# Recognition of a RapH N-terminal domain by a nanobody

The target is a RapH N-terminal domain-containing protein from Bacillus altitudinis: MASIPSPVVAIKINEWYKHIKRFNVKEAQKLREEVRKEINVMEEDEQAVLYFQLMEFRHQLMTDYVQPSKEPLEKSDYLKAIEGQGKKMSAIILF

The starting binder is a nanobody (VHH): EVQLVESGGGLVQAGGSLRLSCVASGIRLHVHMMAWYRQPPGNERDWVATILLSRTFYADSVKGRFTVSRDNAKNTLYLQMNSLEPEDTATYYCWDNVNRIWGQGTLVTVSS

Here is the predicted structure of the unmutated complex.
Amino acid sequence: MASIPSPVVAIKINEWYKHIKRFNVKEAQKLREEVRKEINVMEEDEQAVLYFQLMEFRHQLMTDYVQPSKEPLEKSDYLKAIEGQGKKMSAIILF
Amino acid sequence: EVQLVESGGGLVQAGGSLRLSCVASGIRLHVHMMAWYRQPPGNERDWVATILLSRTFYADSVKGRFTVSRDNAKNTLYLQMNSLEPEDTATYYCWDNVNRIWGQGTLVTVSS
Repeated sequence: MASIPSPVVAIKINEWYKHIKRFNVKEAQKLREEVRKEINVMEEDEQAVLYFQLMEFRHQLMTDYVQPSKEPLEKSDYLKAIEGQGKKMSAIILF
Repeated sequence: EVQLVESGGGLVQAGGSLRLSCVASGIRLHVHMMAWYRQPPGNERDWVATILLSRTFYADSVKGRFTVSRDNAKNTLYLQMNSLEPEDTATYYCWDNVNRIWGQGTLVTVSS
């Protein structure tokens, strides 16, 4: 099965970030879904995987900011998982 | 559809060992941040271990006794548990941090 070149995925992650920063929630969500599929068939590239994980976190922050009536960011399974791991993982991936 | 299926739990005496498995479908485990959690009877789920690429992280309570690993060819995540103690008794869950999904869990009971 042909793999997607990692630079192609990285460019899409850059576009995703642009929409996150502008709070273009629908466009960001579309790109998130595309990247989530592409990361599974992408060439091996550790930096691209880490960049993807960072962007997932930023996306979740945006979502919780605009829709706080859903499960709060601090209570979501994602953040609980990241907080359990994420004290160590944040030092490595996000900062 | 993404699914995680845990197995390998059972009854074991203190000091014993078990190896848990989590078989994934619909994702490539290697590129996802994956974790093991456990839920002791009557308690909240507690983080146990995380793996991302070649990086592993452990809760202090299991360091040196538990090892998380993965077999990319089988798309399977493992938790090797050694020197088990009664306080390790829990239902163990596999967690995919990207899709935010849990497996069904596998029960580990450690008797004294």

The site is largely helical. At the outset, the binder's CDR1 loop meets target I39, N40, M42, E44 and V49, CDR2 lies against target E46, V49, L50 and Q53, and CDR3 reaches target R36 and F52. Numbering is sequential along each chain and follows no antibody scheme.

Nothing here has been assayed; all structures and effects on binding are model predictions. Each variant is built on and compared with the working design, the best so far. All substitutions are in the binder.

## 1. R28Y, T50D and L52M

This variant is predicted to impair binding. Binder R28 forms a salt bridge with target E44, binder L52 rests on target Q53, and binder T50 has no steady partner. Losing the salt bridge may matter, but the variant cannot be placed reliably and no substitution can be singled out. The starting design is kept.

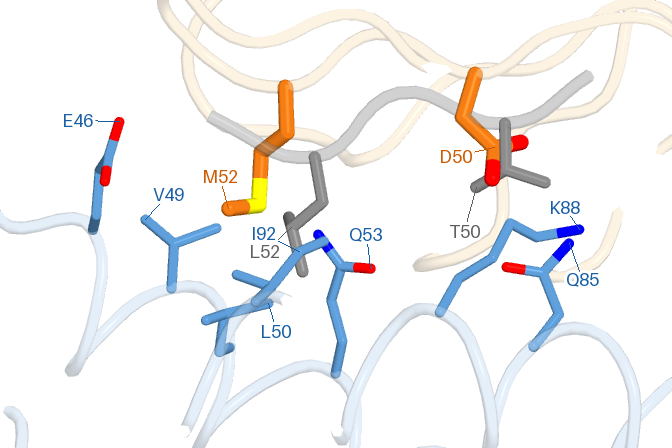
L52M and T50D near target L50, Q53 and Q85, with old side chains in gray, new ones in orange and target residues in blue. Here and below, any dashes link polar atoms that lie close in one sampled model; the text goes by what most predictions agree on, which may be fewer bonds.

## 2. H30Y

Predicted affinity rises with H30Y. The CDR1 histidine hydrogen-bonds to target E44, whereas tyrosine lies against target E44 and V49 and bonds to the D45 backbone. Its longer reach and larger ring apparently outweigh the loss of two links, from binder R28 to target E44 and from binder H32 to target N40. Y30 enters the working design.

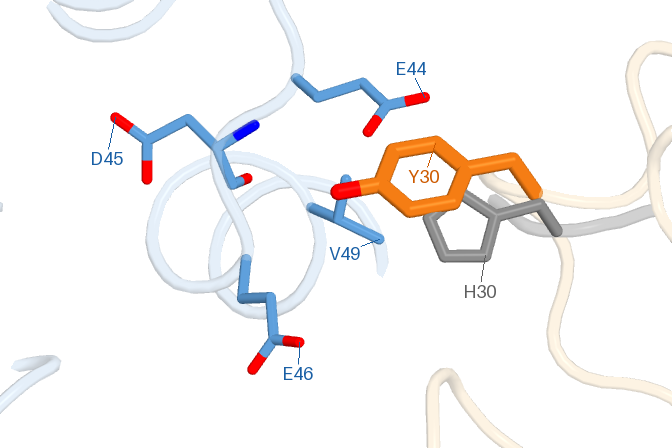
H30Y beside target E44, D45 and V49, with the old binder laid onto the new pose.

## 3. V31A

V31A is predicted to be beneficial. Alanine gives up valine's contact with target V49 but keeps the packing against target I39 and the backbone hydrogen bond to target Q53. Both links lost in variant 2 return, although a few other contacts lapse. A smaller side chain may let CDR1 settle more comfortably. A31 is carried forward.

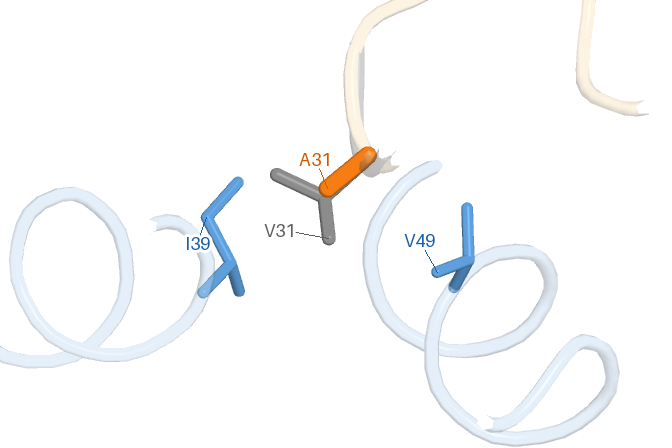
V31A beside target I39 and V49, with the old binder laid onto the new pose.

## 4. M33I

M33I is predicted to be neutral. The CDR1 methionine only grazes target Q53, Y78 and M89, while isoleucine packs against the first two. Binder L52 meanwhile loses its contact with target Q53, which may cancel the gain. The working design keeps M33.

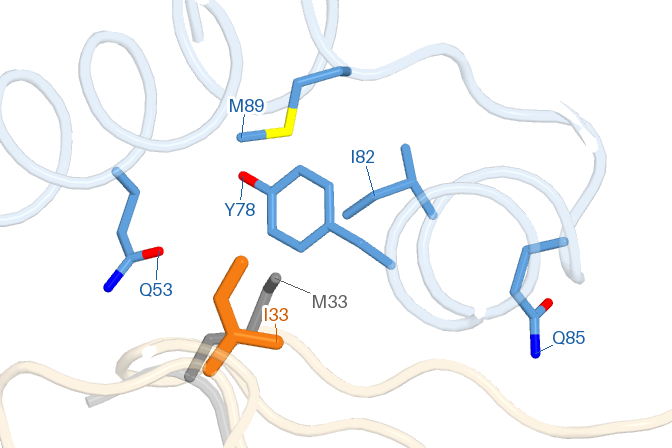
M33I among target Q53, Y78 and M89.

## 5. Y30L, L52I and R55Y

Predicted affinity falls sharply with this combination. Leucine cannot supply the hydrogen bond from binder Y30 to target D45, and both CDR2 substitutions alter side chains resting on target L50. Two loops are changed at once, and without a dependable pose their shares of the loss remain unknown. The variant is discarded.

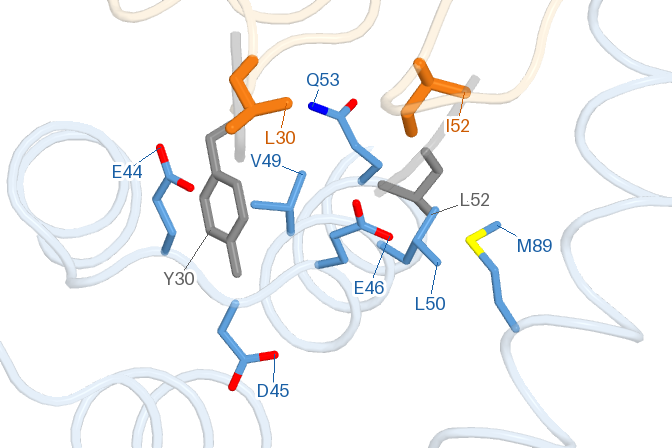
L52I and Y30L near target E44, V49, L50 and Q53.

## 6. Y30H, M33S and V98I

These substitutions are predicted to impair binding severely. Y30H reverses a favorable change, M33S shortens a side chain that scarcely reaches the target, and V98I adds bulk against target R36 and F52. The reversal probably contributes, but the new contacts are too uncertain to read. The working design stands.

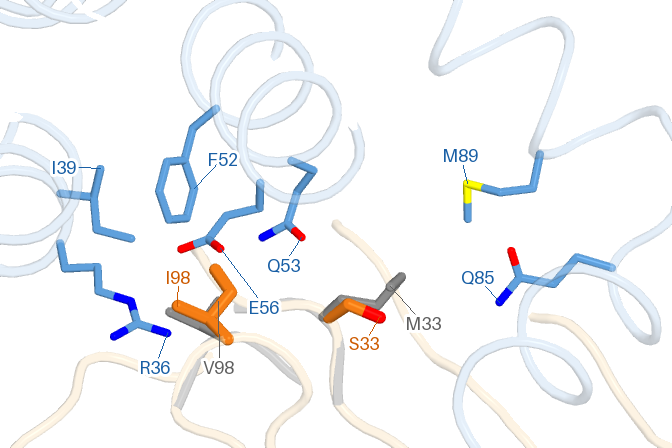
V98I and M33S near target R36, F52 and Q53, with the variant laid onto the earlier design's pose.

## 7. R28L, L52M and L53D

The set is predicted to be strongly deleterious, and no trustworthy complex emerges. Binder L53 normally covers target E46, V49 and L50, so aspartate would put a negative charge beside an acid and two hydrophobic groups. R28L also removes the charge paired with target E44, and L52M reshapes a contact with target L50 and Q53. Any could contribute, and none is kept.

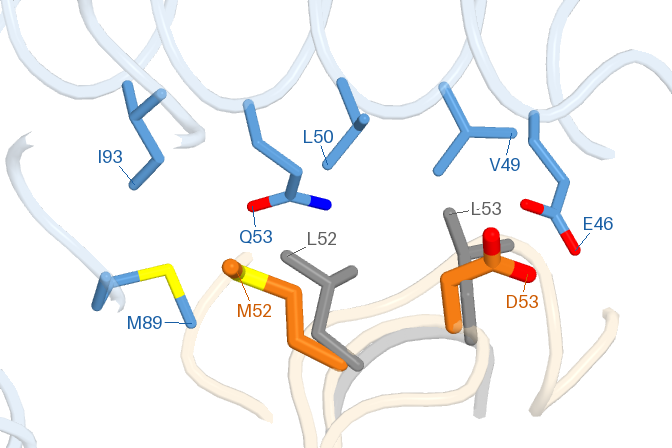
L52M and L53D near target E46, V49 and L50, with the variant laid onto the earlier design's pose.

## 8. R28L, Y30L and N97S

Predicted affinity falls. Binder L28 keeps its contacts with target N40 but loses arginine's bonds to target M42 and E44. Binder L30 touches target E44 without reaching V49 or D45, and binder S97 preserves the packing against target Y78. The lost CDR1 contacts are the likeliest cause, despite gains elsewhere. The variant is set aside.

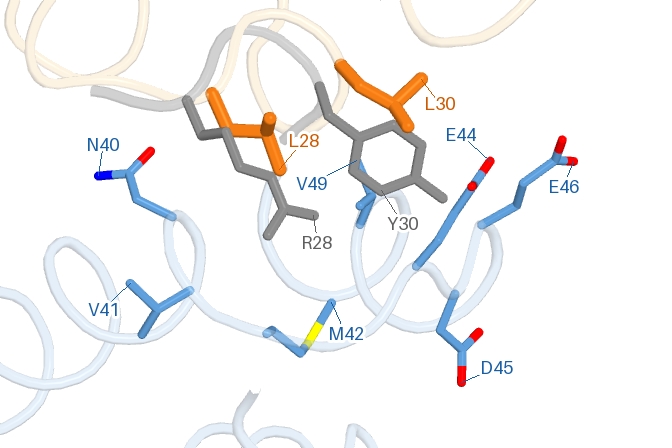
R28L and Y30L beside target N40, M42, E44 and D45.

## 9. R28K, Y30G and A31N

A large fall in predicted affinity follows these CDR1 substitutions. Lysine keeps the charge facing target E44 but has fewer hydrogen-bond donors, glycine removes the ring against target V49, and asparagine brings a polar group to target I39. These are possible causes only, since the binding geometry is unresolved. Nothing is carried forward.

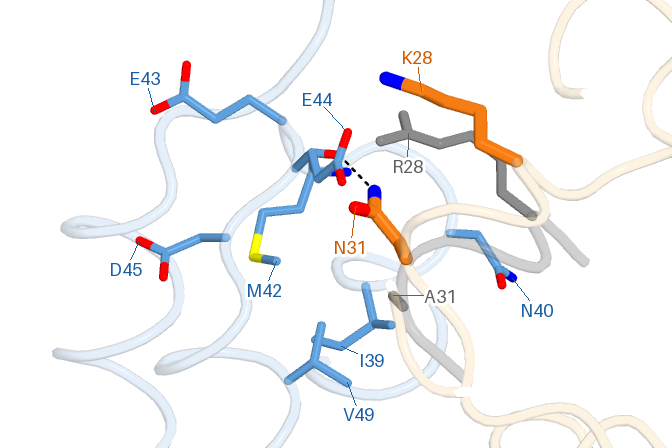
A31N and R28K near target I39, N40, M42 and E44.

## 10. Y30H, M33S and R100Q

This variant is predicted to impair binding greatly, and its position on the target is uncertain. Binder R100 only brushes target Q60 beforehand. The other two substitutions recur from variant 6 with a similar result, which casts suspicion on that pair without separating them. The working design is unchanged.

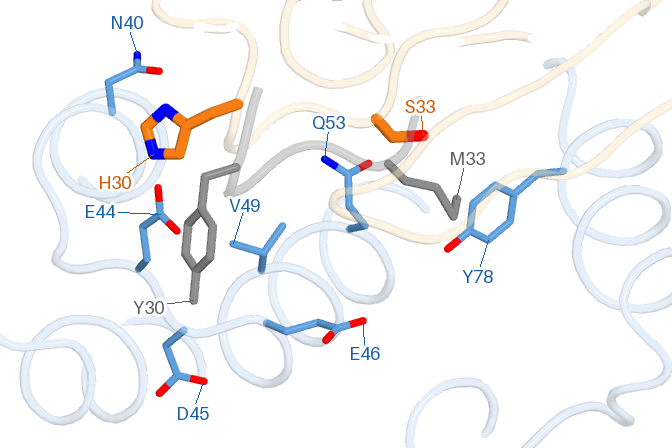
Y30H and M33S near target E44, V49, Q53 and Y78.

## 11. R55H

Predicted affinity holds about steady with R55H. The CDR2 arginine lies against target L50, whereas histidine makes only glancing contact with target I92. The arginine's packing thus seems dispensable, but with no clear gain R55 stays.

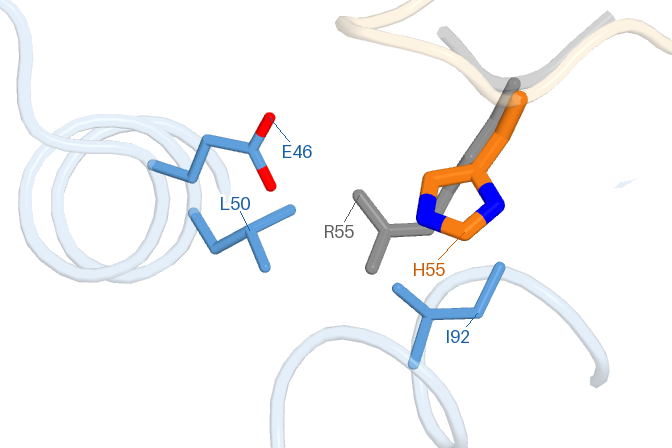
R55H near target E46, L50 and I92.

## 12. Y30D

Y30D is predicted to be highly deleterious. Tyrosine's contacts with target E44, D45 and V49 give way to no well-defined arrangement. Aspartate lacks the ring and would face the target's acidic E44, D45 and E46, so lost packing and charge repulsion are both plausible. This single substitution shows how sensitive the position is, and Y30 remains.

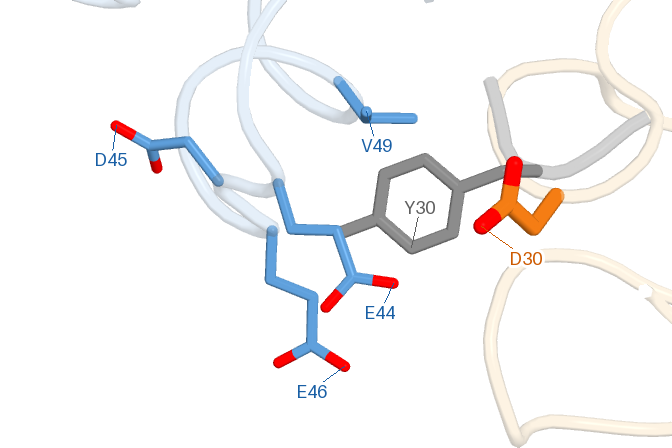
Y30D beside target E44, D45, E46 and V49.

## 13. I27N, V98E and R100E

Predicted affinity drops steeply. Binder I27 and R100 make only marginal contacts, with target N40 and Q60 respectively, while binder V98 sits against target R36 and F52. A carboxylate beside that aromatic ring and near target E56 may be costly, although no reliable structure supports the idea. The variant is dropped.

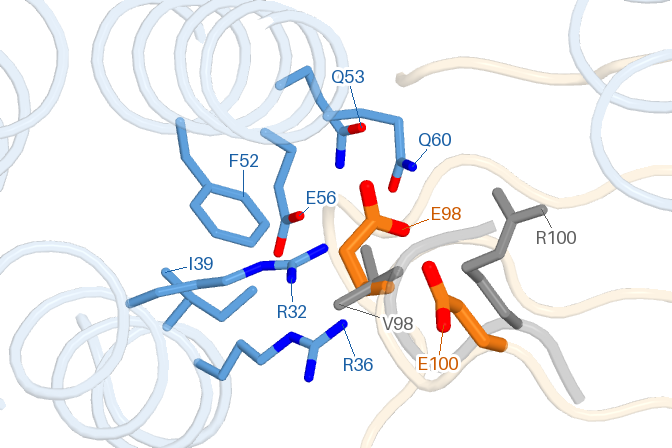
V98E and R100E near target R36, F52, E56 and Q60, with the variant laid onto the earlier design's pose.

## 14. A31L, V98I and R100K

Together these are predicted to impair binding severely. R100K conserves charge, while A31L adds bulk against target I39 and V98I does so against target R36 and F52. Crowding would agree with the earlier preference for alanine over valine at binder position 31, but the pose is too doubtful to confirm it. None is adopted.

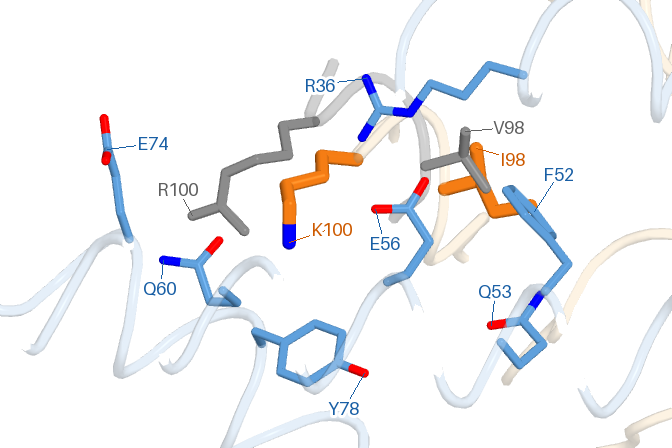
V98I and R100K near target R36, F52 and Q60.

## 15. M33I, F57E and V98T

This combination is predicted to improve binding. Binder T98, similar in shape to valine but bearing a hydroxyl, stays against target F52, hydrogen-bonds to target Q53 and bonds through its backbone to target R36. Binder I33 nestles among target Q53, D77, Y78 and A81. In CDR2, F57E exchanges packing against target K88 and M89 for contact with K80.

Binder Y37 and W95 also gain hydrogen bonds to target D77, while some contacts lapse, including that of binder L52 with target L50. M33I alone was neutral, so the gain presumably needs at least one of its companions. All three join the working design.

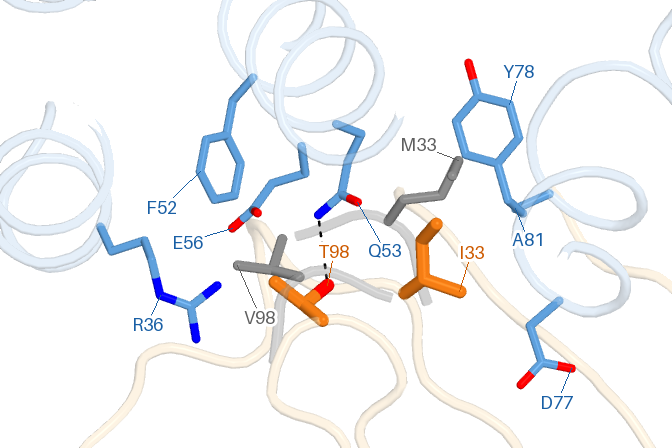
V98T and M33I among target R36, F52, Q53, D77 and Y78.

## 16. S54R

S54R is predicted to leave binding much the same. The CDR2 serine has no consistent partner, and arginine forms a salt bridge with target E46. The cost of desolvating and ordering a flexible side chain may offset the attraction. S54 is retained.

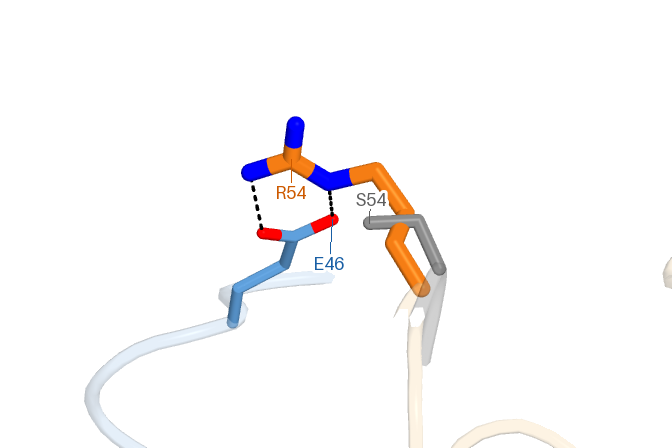
S54R beside target E46.

## 17. S54R, R55H and N99V

Predicted affinity rises with this set. Binder R54 again pairs with target E46. R55H trades contacts with target L50 and Q85 for packing against A81 and G84 and a hydrogen bond to the K80 backbone. In CDR3, N99V gives up a hydrogen bond to target R36, while neighboring binder T98 gains contact with target E56.

S54R and R55H were each neutral alone, the latter in an earlier design, and N99V is not tested separately, so the credit cannot be divided. All three are carried forward.

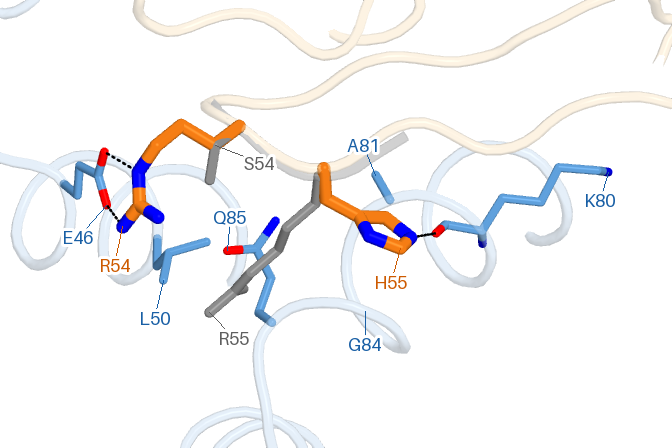
R55H and S54R near target E46, K80, A81 and G84.

## 18. H55Q

H55Q is predicted to be neutral. Glutamine stays against target G84 but loses histidine's contacts with target A81 and the K80 backbone. Those interactions therefore seem insufficient to explain the preceding gain. The working design keeps H55.

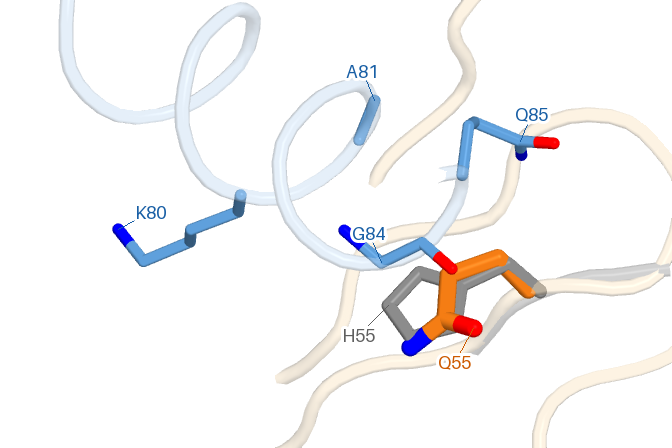
H55Q beside target K80, A81 and G84.

## 19. E57D

Predicted affinity changes little with E57D. Glutamate lies along target K80, which the shorter aspartate hardly reaches. Close packing appears unnecessary here, and because both residues are acidic, the role of charge is left open. E57 stays.

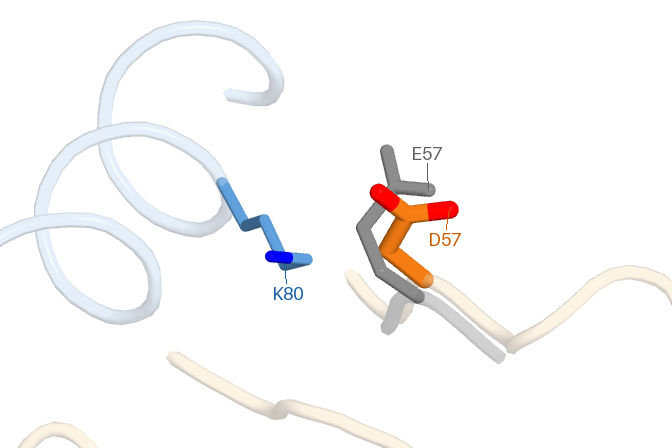
E57D beside target K80.

## The resulting design

The best design is variant 17, with predicted binding far better than that of the start. It carries H30Y, V31A, M33I, S54R, R55H, F57E, V98T and N99V.

Its sequence is: EVQLVESGGGLVQAGGSLRLSCVASGIRLYAHIMAWYRQPPGNERDWVATILLRHTEYADSVKGRFTVSRDNAKNTLYLQMNSLEPEDTATYYCWDNTVRIWGQGTLVTVSS

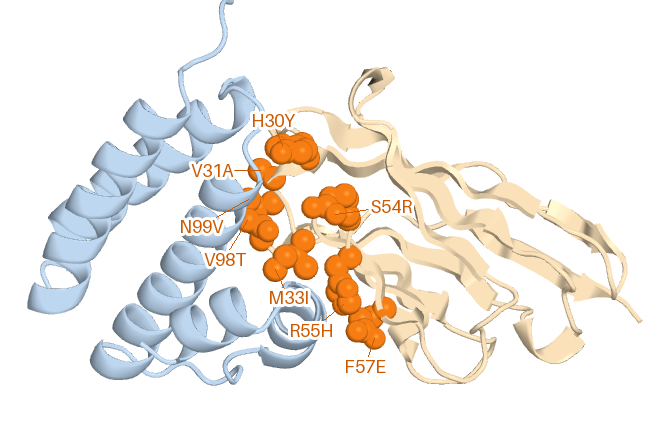
The whole final complex, with the target in pale blue, the binder in pale orange and side chains that differ from the start as orange spheres.

## What the target asks of a binder

The predictions most clearly favor two CDR1 features, each isolated by a single substitution: tyrosine at position 30, spanning target E44, D45 and V49, and a small residue at 31, against target I39. Arginine at 28 bonds to target M42 and E44, and leucine at 53 covers target V49 and L50. Both look worth keeping, although they are replaced only in combinations.

As a group, the predictions also favor isoleucine at binder position 33 against target Y78, an acidic residue at 57 near target K80, and threonine at 98 between target F52 and Q53. Binder R54, H55 and V99 are likewise favored together, with glutamine tolerated at 55.

The clearest thing to avoid is aspartate at binder position 30, facing the target's acidic loop. With less certainty, the predictions disfavor acids at 53 and 98, extra bulk at 31 and 98, and removal of CDR1's polar contacts. An added contact alone, even a salt bridge, need not raise predicted affinity.